User: My target is the epsilon subunit of F0F1 ATP synthase from Psychroflexus: MHLEIVSPEDIILSEEVKSVSVPGMSGEFQILDNHAPVVSVLQKGTIKLDSSVTLPKKSKDKFYEKESKYNFDISGGVIELQDNKVVILID

My starting binder is a nanobody: QVQLAESGGGLVQPGGSLRLSCSASGGNVRFFAMGWYRQAPGKQRELVASIFSLLFGNTNYADSVKGRFTISRDNVEKRVYLEMNNLKPEDTAVYYCNAGWGSREYWGQGTQVTVSS

Folding the sequences together gives this model.
Amino acid sequence: MHLEIVSPEDIILSEEVKSVSVPGMSGEFQILDNHAPVVSVLQKGTIKLDSSVTLPKKSKDKFYEKESKYNFDISGGVIELQDNKVVILID
Amino acid sequence: QVQLAESGGGLVQPGGSLRLSCSASGGNVRFFAMGWYRQAPGKQRELVASIFSLLFGNTNYADSVKGRFTISRDNVEKRVYLEMNNLKPEDTAVYYCNAGWGSREYWGQGTQVTVSS
């Protein structure tokens, strides 16, 4: 599935991923290929990606590795998902 | 910084049509929620139409314009349009383009639409 993580001024990530985990208002949830359509608010927490993803040099320092995953801390946001396209809007 | 510029306003007779355009620049404008508001003299600014979902293409319209106005966006040209058909005198107002992202909100300077015989 294609994942974009974007802020108003930057594209943090735009890559093909196997999975992404996000901090939903009711707790963490994971998205895999062919997930049903979603629009959801995200709370403060961590976005987690599989370590096979190639991180762009411009944003690499925003991620840290933990338990064989790339982790990216956010203060909140919105996730939209349809047709194996995921967009995460952060501030 | 996001900047918005409206165009396409003017004087038109009742029953006529206009197409408003809003150009957007700065930032990742294709991901913003976009909309049109209007304000007539002595009235509060009101929502006319919005596109509030990036992937689903969801739109919202004021009841007074449903079936007559159509909002659309072109992410290649970074523009948002308002097609206004069957215009009425009560549509006379300054029309504003709006862009939103969380708590961030941006406005254009407005374009005058006047519907008069």

How does it sit, numbering each chain sequentially rather than by an antibody scheme?

Model: The structures and binding effects here are all computed estimates, and none is measured. In CDR1, binder N28 hydrogen-bonds to the target backbone at S7, P8 and D10. Binder R30 forms a salt bridge with target E4, while F31 and F32 make nonpolar contacts. In CDR2, binder S53, L54 and L55 hydrogen-bond to target E80, and binder F56 lies against target P37, V38, V39 and Q82. In CDR3, binder W101 covers target V6, S7, P8, L89 and I90, and binder R104 pairs with target D91.

User: How does G27H+F32N+L55D look for binding?

Model: Very poor: predicted binding deteriorates sharply, with no reliable pose. In the reference, the best design so far, binder G27 grazes target P8 and E9, F32 rests on target P8, and L55 touches target E80, L81, Q82 and V87. Aspartate near E80 could be repelled, but any of the swaps may be responsible.

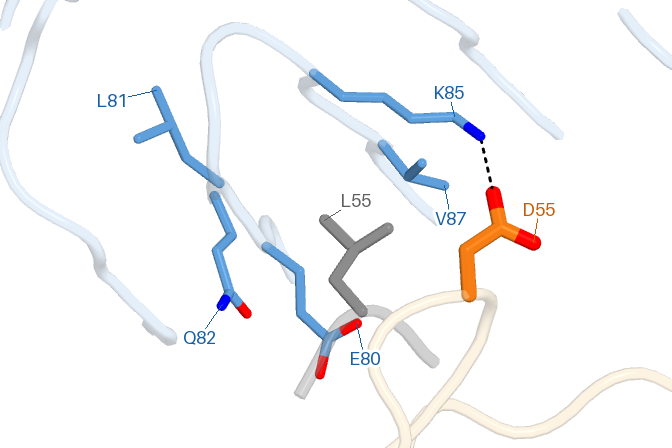
L55D near target E80, Q82 and V87, with the old side chain gray, the new one orange and target residues blue. Only one of the repeated predictions is pictured each time, with dashes for its possible hydrogen bonds; the text counts only contacts that most of the models share.

User: Is F32K deleterious to binding?

Model: Yes, severely so in the prediction, which finds no dependable pose. Binder F32 lies against target P8, and a flexible, charged lysine probably cannot replace a ring against proline.

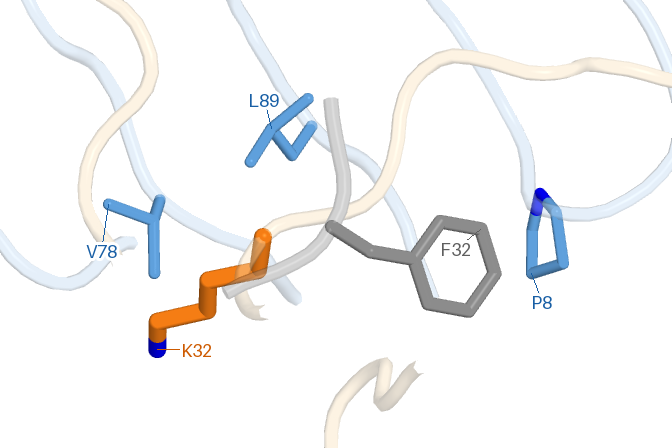
F32K with target P8, V78 and L89.

User: Does R30Y impair binding?

Model: Yes, predicted binding is impaired, and the placement becomes uncertain. Binder R30 pairs with target E4, a salt bridge that uncharged tyrosine cannot make.

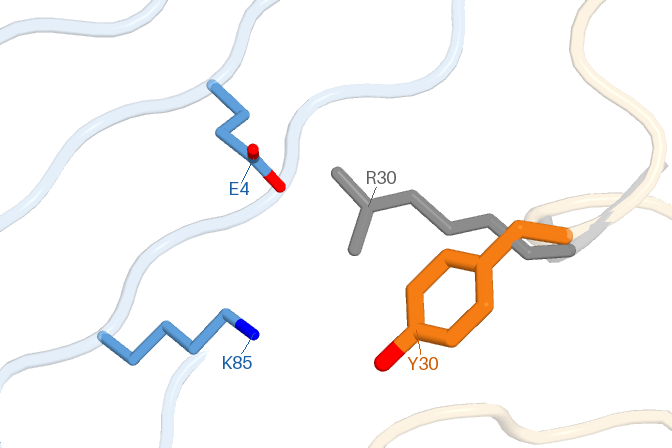
R30Y with target E4 and K85.

User: Tell me plainly whether G27I+N28T+F32E helps or harms.

Model: It is predicted to harm binding badly, leaving no credible pose. The variant adds bulk where binder G27 skims target P8 and E9, changes the hydrogen-bonding N28, and puts a charge where F32 meets target P8. Their effects cannot be separated.

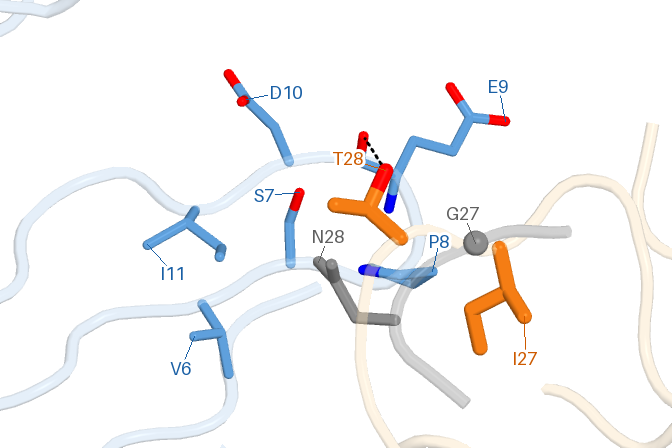
N28T and G27I beside target S7, P8, E9 and D10.

User: Rate W101M as a modification.

Model: Most likely very harmful to predicted binding; the complex has no settled arrangement. Binder W101 spans target V6, S7, P8, L89 and I90 and hydrogen-bonds to the I90 backbone. Methionine is nonpolar but lacks the broad, rigid face this patch may need.

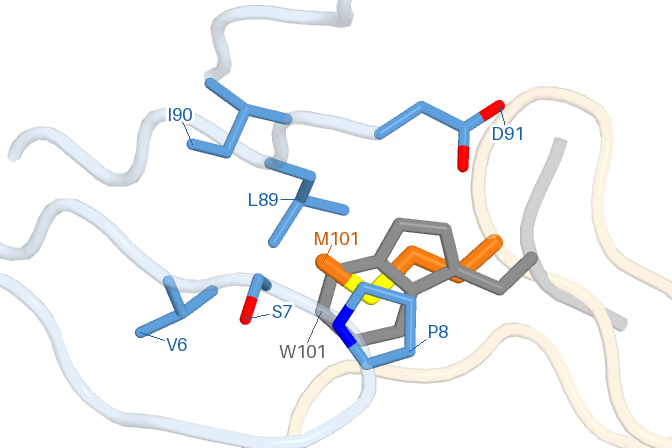
W101M among target V6, P8, L89 and I90.

User: How does W101Y look?

Model: Poor: modelled binding deteriorates, though less than with methionine, and the pose is again uncertain. Tyrosine keeps a ring but probably cannot reproduce the coverage of binder W101 or its bond to target I90.

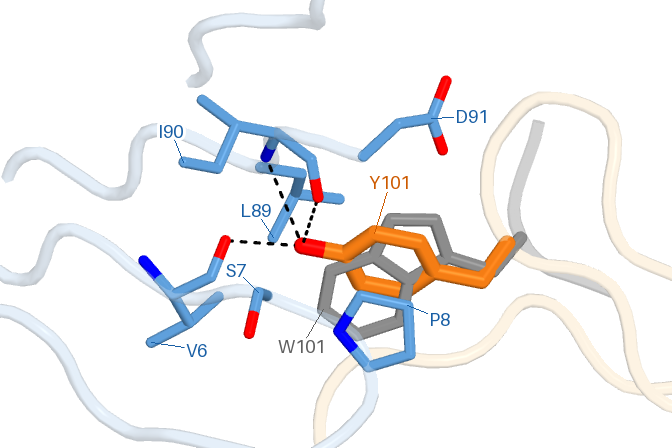
W101Y among target V6, P8, L89 and I90.

User: Is L54V deleterious?

Model: No, it is predicted to be strongly advantageous, and this variant becomes the reference. Binder V54 keeps the backbone hydrogen bond to target E80 but loses leucine's contact with target L89. The contacts do not explain the gain; perhaps the shorter side chain lets CDR2 sit more comfortably.

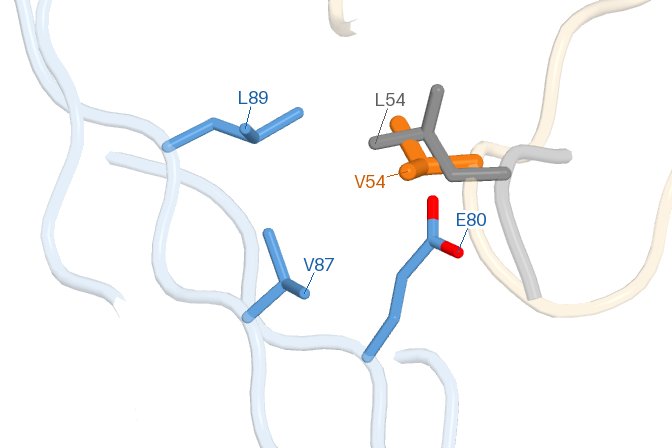
L54V near target E80, V87 and L89.

User: Does F31E impair binding?

Model: Yes, predicted binding is greatly impaired. Binder F31 nestles against target E4, V6, V87 and L89. Glutamate still touches V6 and L89 but brings its negative charge close to E4, and binder R30 loses its salt bridge there. Repulsion and lost nonpolar surface probably both contribute.

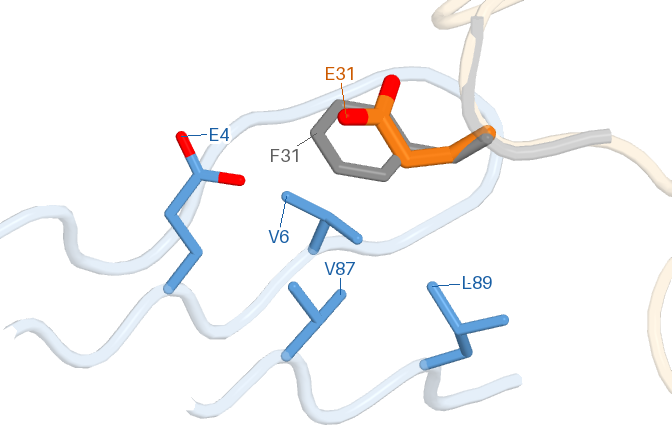
F31E with target E4, V6, V87 and L89.

User: Does G27D+F32N+S103T help or harm?

Model: It harms predicted binding heavily, and no trustworthy pose emerges. Binder G27 and S103 only brush target P8 and D91, respectively. Losing the F32 ring from target P8 is a plausible cause, as with F32K, but is not isolated here.

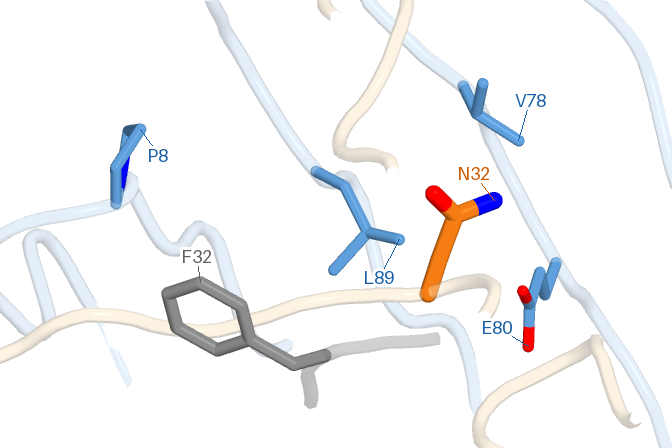
F32N with target P8, V78, E80 and L89.

User: Rate F32Y+S53T+L55F.

Model: Very harmful, the prediction suggests, with the binder's position unresolved. In the reference, binder F32 meets target P8, S53 hydrogen-bonds to target E80, and L55 fits against target E80, L81, Q82, K85 and V87. Larger side chains might crowd the E80 region, but no single swap can be blamed.

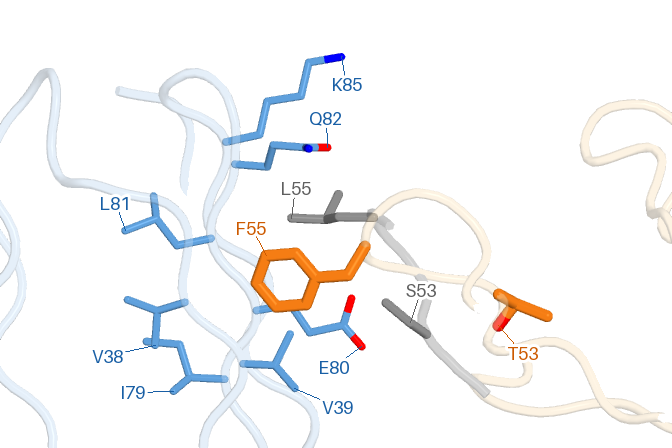
L55F and S53T near target E80, L81 and Q82, with the variant laid onto the earlier design's pose.

User: How does S53K look?

Model: Poor; predicted binding declines. Lysine might seem a good partner for target E80, yet it makes no lasting target contact, and binder S53 and V54 both lose their hydrogen bonds to E80. Binder V54 gains target V87, while binder F56 trades target V38 for contact and a backbone bond with E80. A small side chain seems to suit this loop arrangement better.

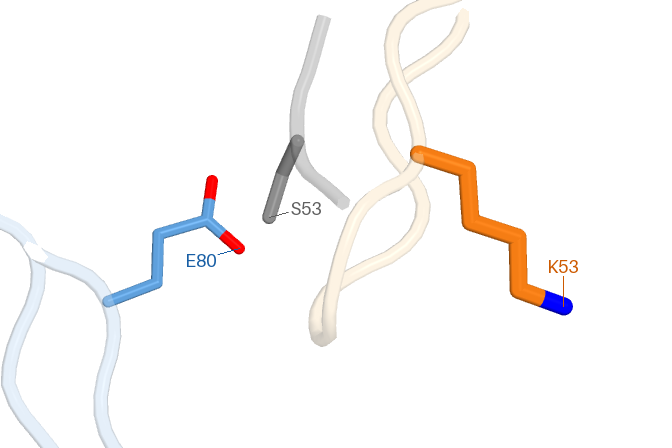
S53K beside target E80.

User: Is L55P deleterious?

Model: Yes, it is predicted to be. Binder P55 touches only target V39, giving up leucine's contacts from target E80 to V87. Proline has no backbone NH to donate to E80, and binder V54 loses its bond too. Binder F56 leaves target P37 and V38 for E80, suggesting a displaced loop.

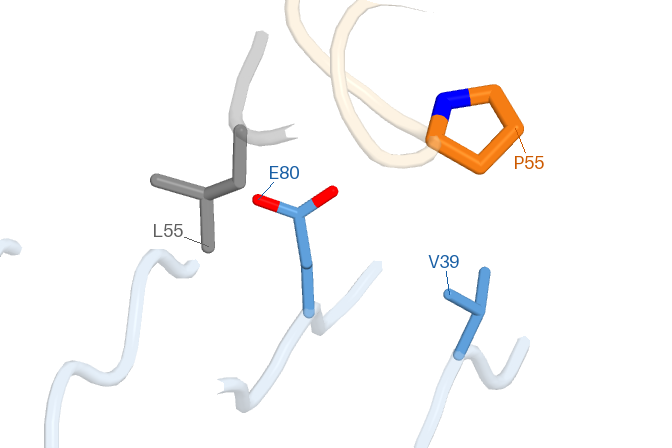
L55P with target V39 and E80, with the old binder laid onto the new pose.

User: Does S103R impair binding?

Model: No, predicted binding is left about intact, and the reference stays. Binder S103 only grazes target D91, and arginine forms no steady contact despite that nearby opposite charge.

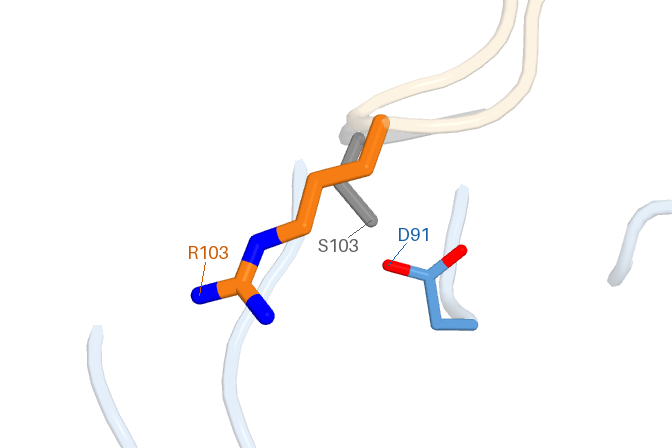
S103R near target D91.

User: Tell me plainly whether F52I helps or harms.

Model: Neither, really, in the prediction, so it is not kept. Both side chains at binder position 52 make only marginal contact with target E80, so little seems to be at stake.

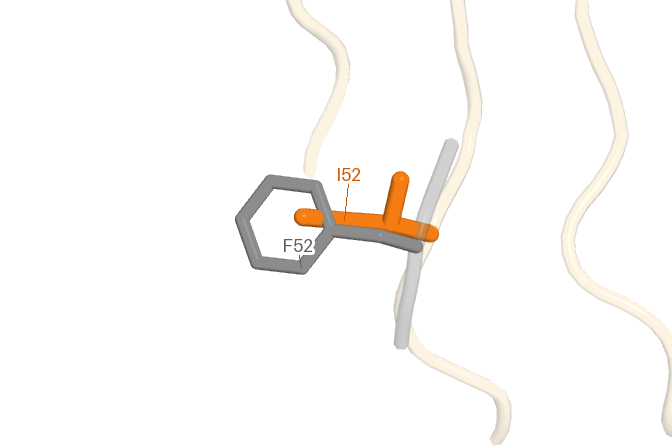
F52I, with no target residue close enough to be drawn.

User: Rate N28P.

Model: Most likely beneficial to predicted binding, and it joins L54V in the reference. Binder N28 touches target V6 and P8 and hydrogen-bonds to the backbone of S7, P8 and D10. Proline gives up those bonds but fits against V6, P8, E9 and D10. Binder F31 also gains target I11, and binder V54 gains target V87. A snugger, stiffer loop may outweigh the lost bonds.

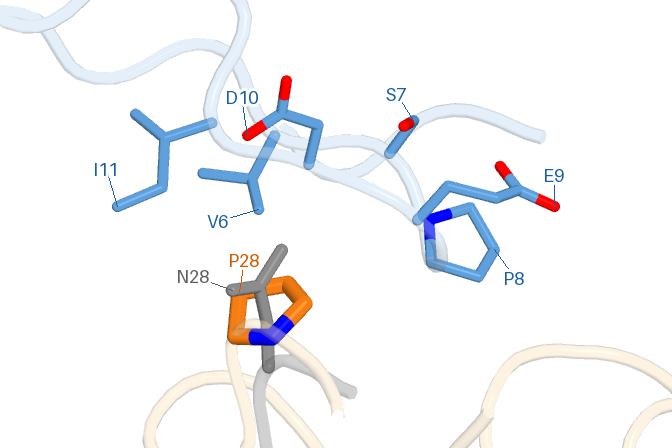
N28P beside target V6, P8, E9 and D10.

User: How does F31S look?

Model: Very poor, with a steep fall in predicted binding. Binder F31 covers target E4, V6, I11, V87 and L89, whereas serine hardly reaches V6 and L89. Binder V54 picks up target L89, apparently too little to compensate. Since serine is uncharged, this suggests the ring's nonpolar bulk matters in itself.

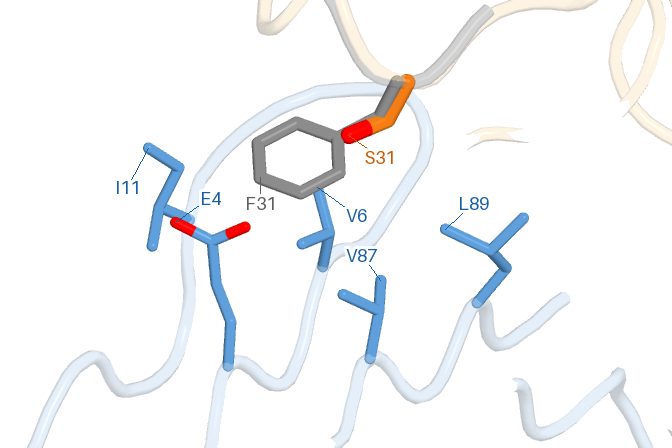
F31S with target E4, V6, I11, V87 and L89.

User: Is F32Y+W101F+G102L deleterious?

Model: No, it is predicted to be advantageous, and all three swaps enter the reference. Binder Y32 stays against target P8 and adds a hydrogen bond to its backbone. Binder F101 keeps target V6, S7, P8 and L89 but loses the contact and bond with I90. Binder L102 reaches target G77, V78, L89, I90 and D91, where glycine had no steady contact. Binder F56 loses target V38. Leucine may cover for the smaller ring, but the credit belongs to the combination.

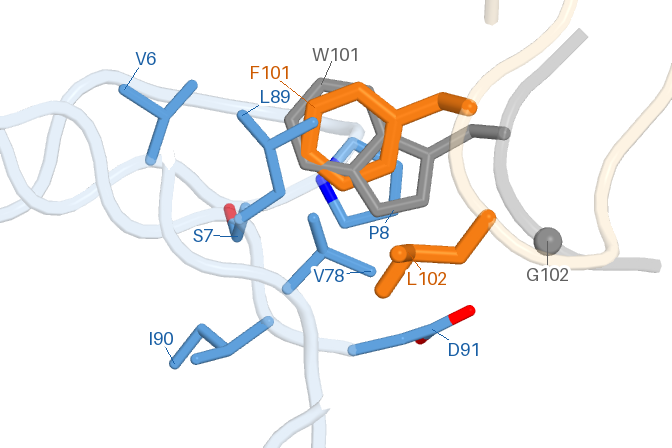
W101F and G102L among target V6, P8, V78, L89 and I90.

User: Does L102D impair binding?

Model: Yes, predicted binding is severely impaired, and no convincing pose remains. Aspartate replaces binder L102 against the nonpolar target V78, L89 and I90, next to the acidic D91. Burying a charge beside a like charge is probably costly.

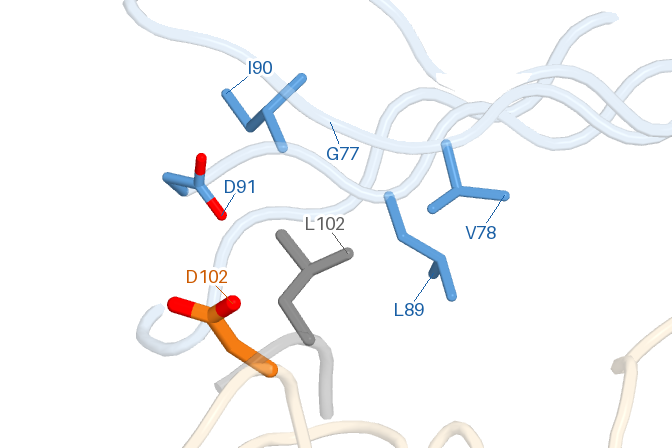
L102D with target G77, V78, L89, I90 and D91.

User: Which design comes out best overall?

Model: The one carrying N28P+F32Y+L54V+W101F+G102L, which has a confidently modelled interface and far better predicted binding than the start: QVQLAESGGGLVQPGGSLRLSCSASGGPVRFYAMGWYRQAPGKQRELVASIFSVLFGNTNYADSVKGRFTISRDNVEKRVYLEMNNLKPEDTAVYYCNAGFLSREYWGQGTQVTVSS

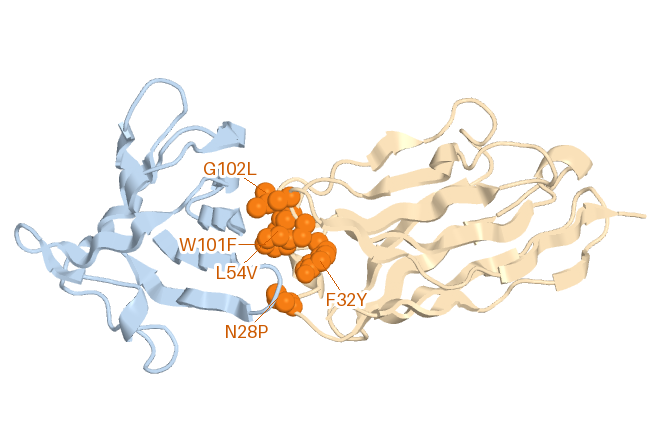
The whole final complex, with the target pale blue, the binder pale orange and side chains that differ from the start as orange spheres.

User: What does this target want from a binder?

Model: The predictions favor nonpolar coverage of target V6, P8, V87 and L89, bordered by polar contacts with target E4, E80 and D91. On the binder, that means phenylalanine at 31, rings at 32 and 101, and proline at 28. Y32, F101 and L102 are supported as a set, with leucine extending the coverage to target V78 and I90.

Around target E80, they favor a small hydrogen-bonding serine at binder position 53, valine at 54 and leucine at 55, with both backbone bonds preserved. Binder R30 should keep its salt bridge to target E4. Binder F56 and R104 are untested, but in the final model F56 touches target P37, V39 and Q82, and R104 pairs with target E9 and D91. Binder positions 52 and 103 tolerate the single swaps tried.

The predictions disfavor acids at binder positions 31 and 102, serine at 31, lysine at 32 or 53, proline at 55, and methionine or tyrosine as a lone swap at 101. A nearby acid on the target is not reason enough to add a positive charge.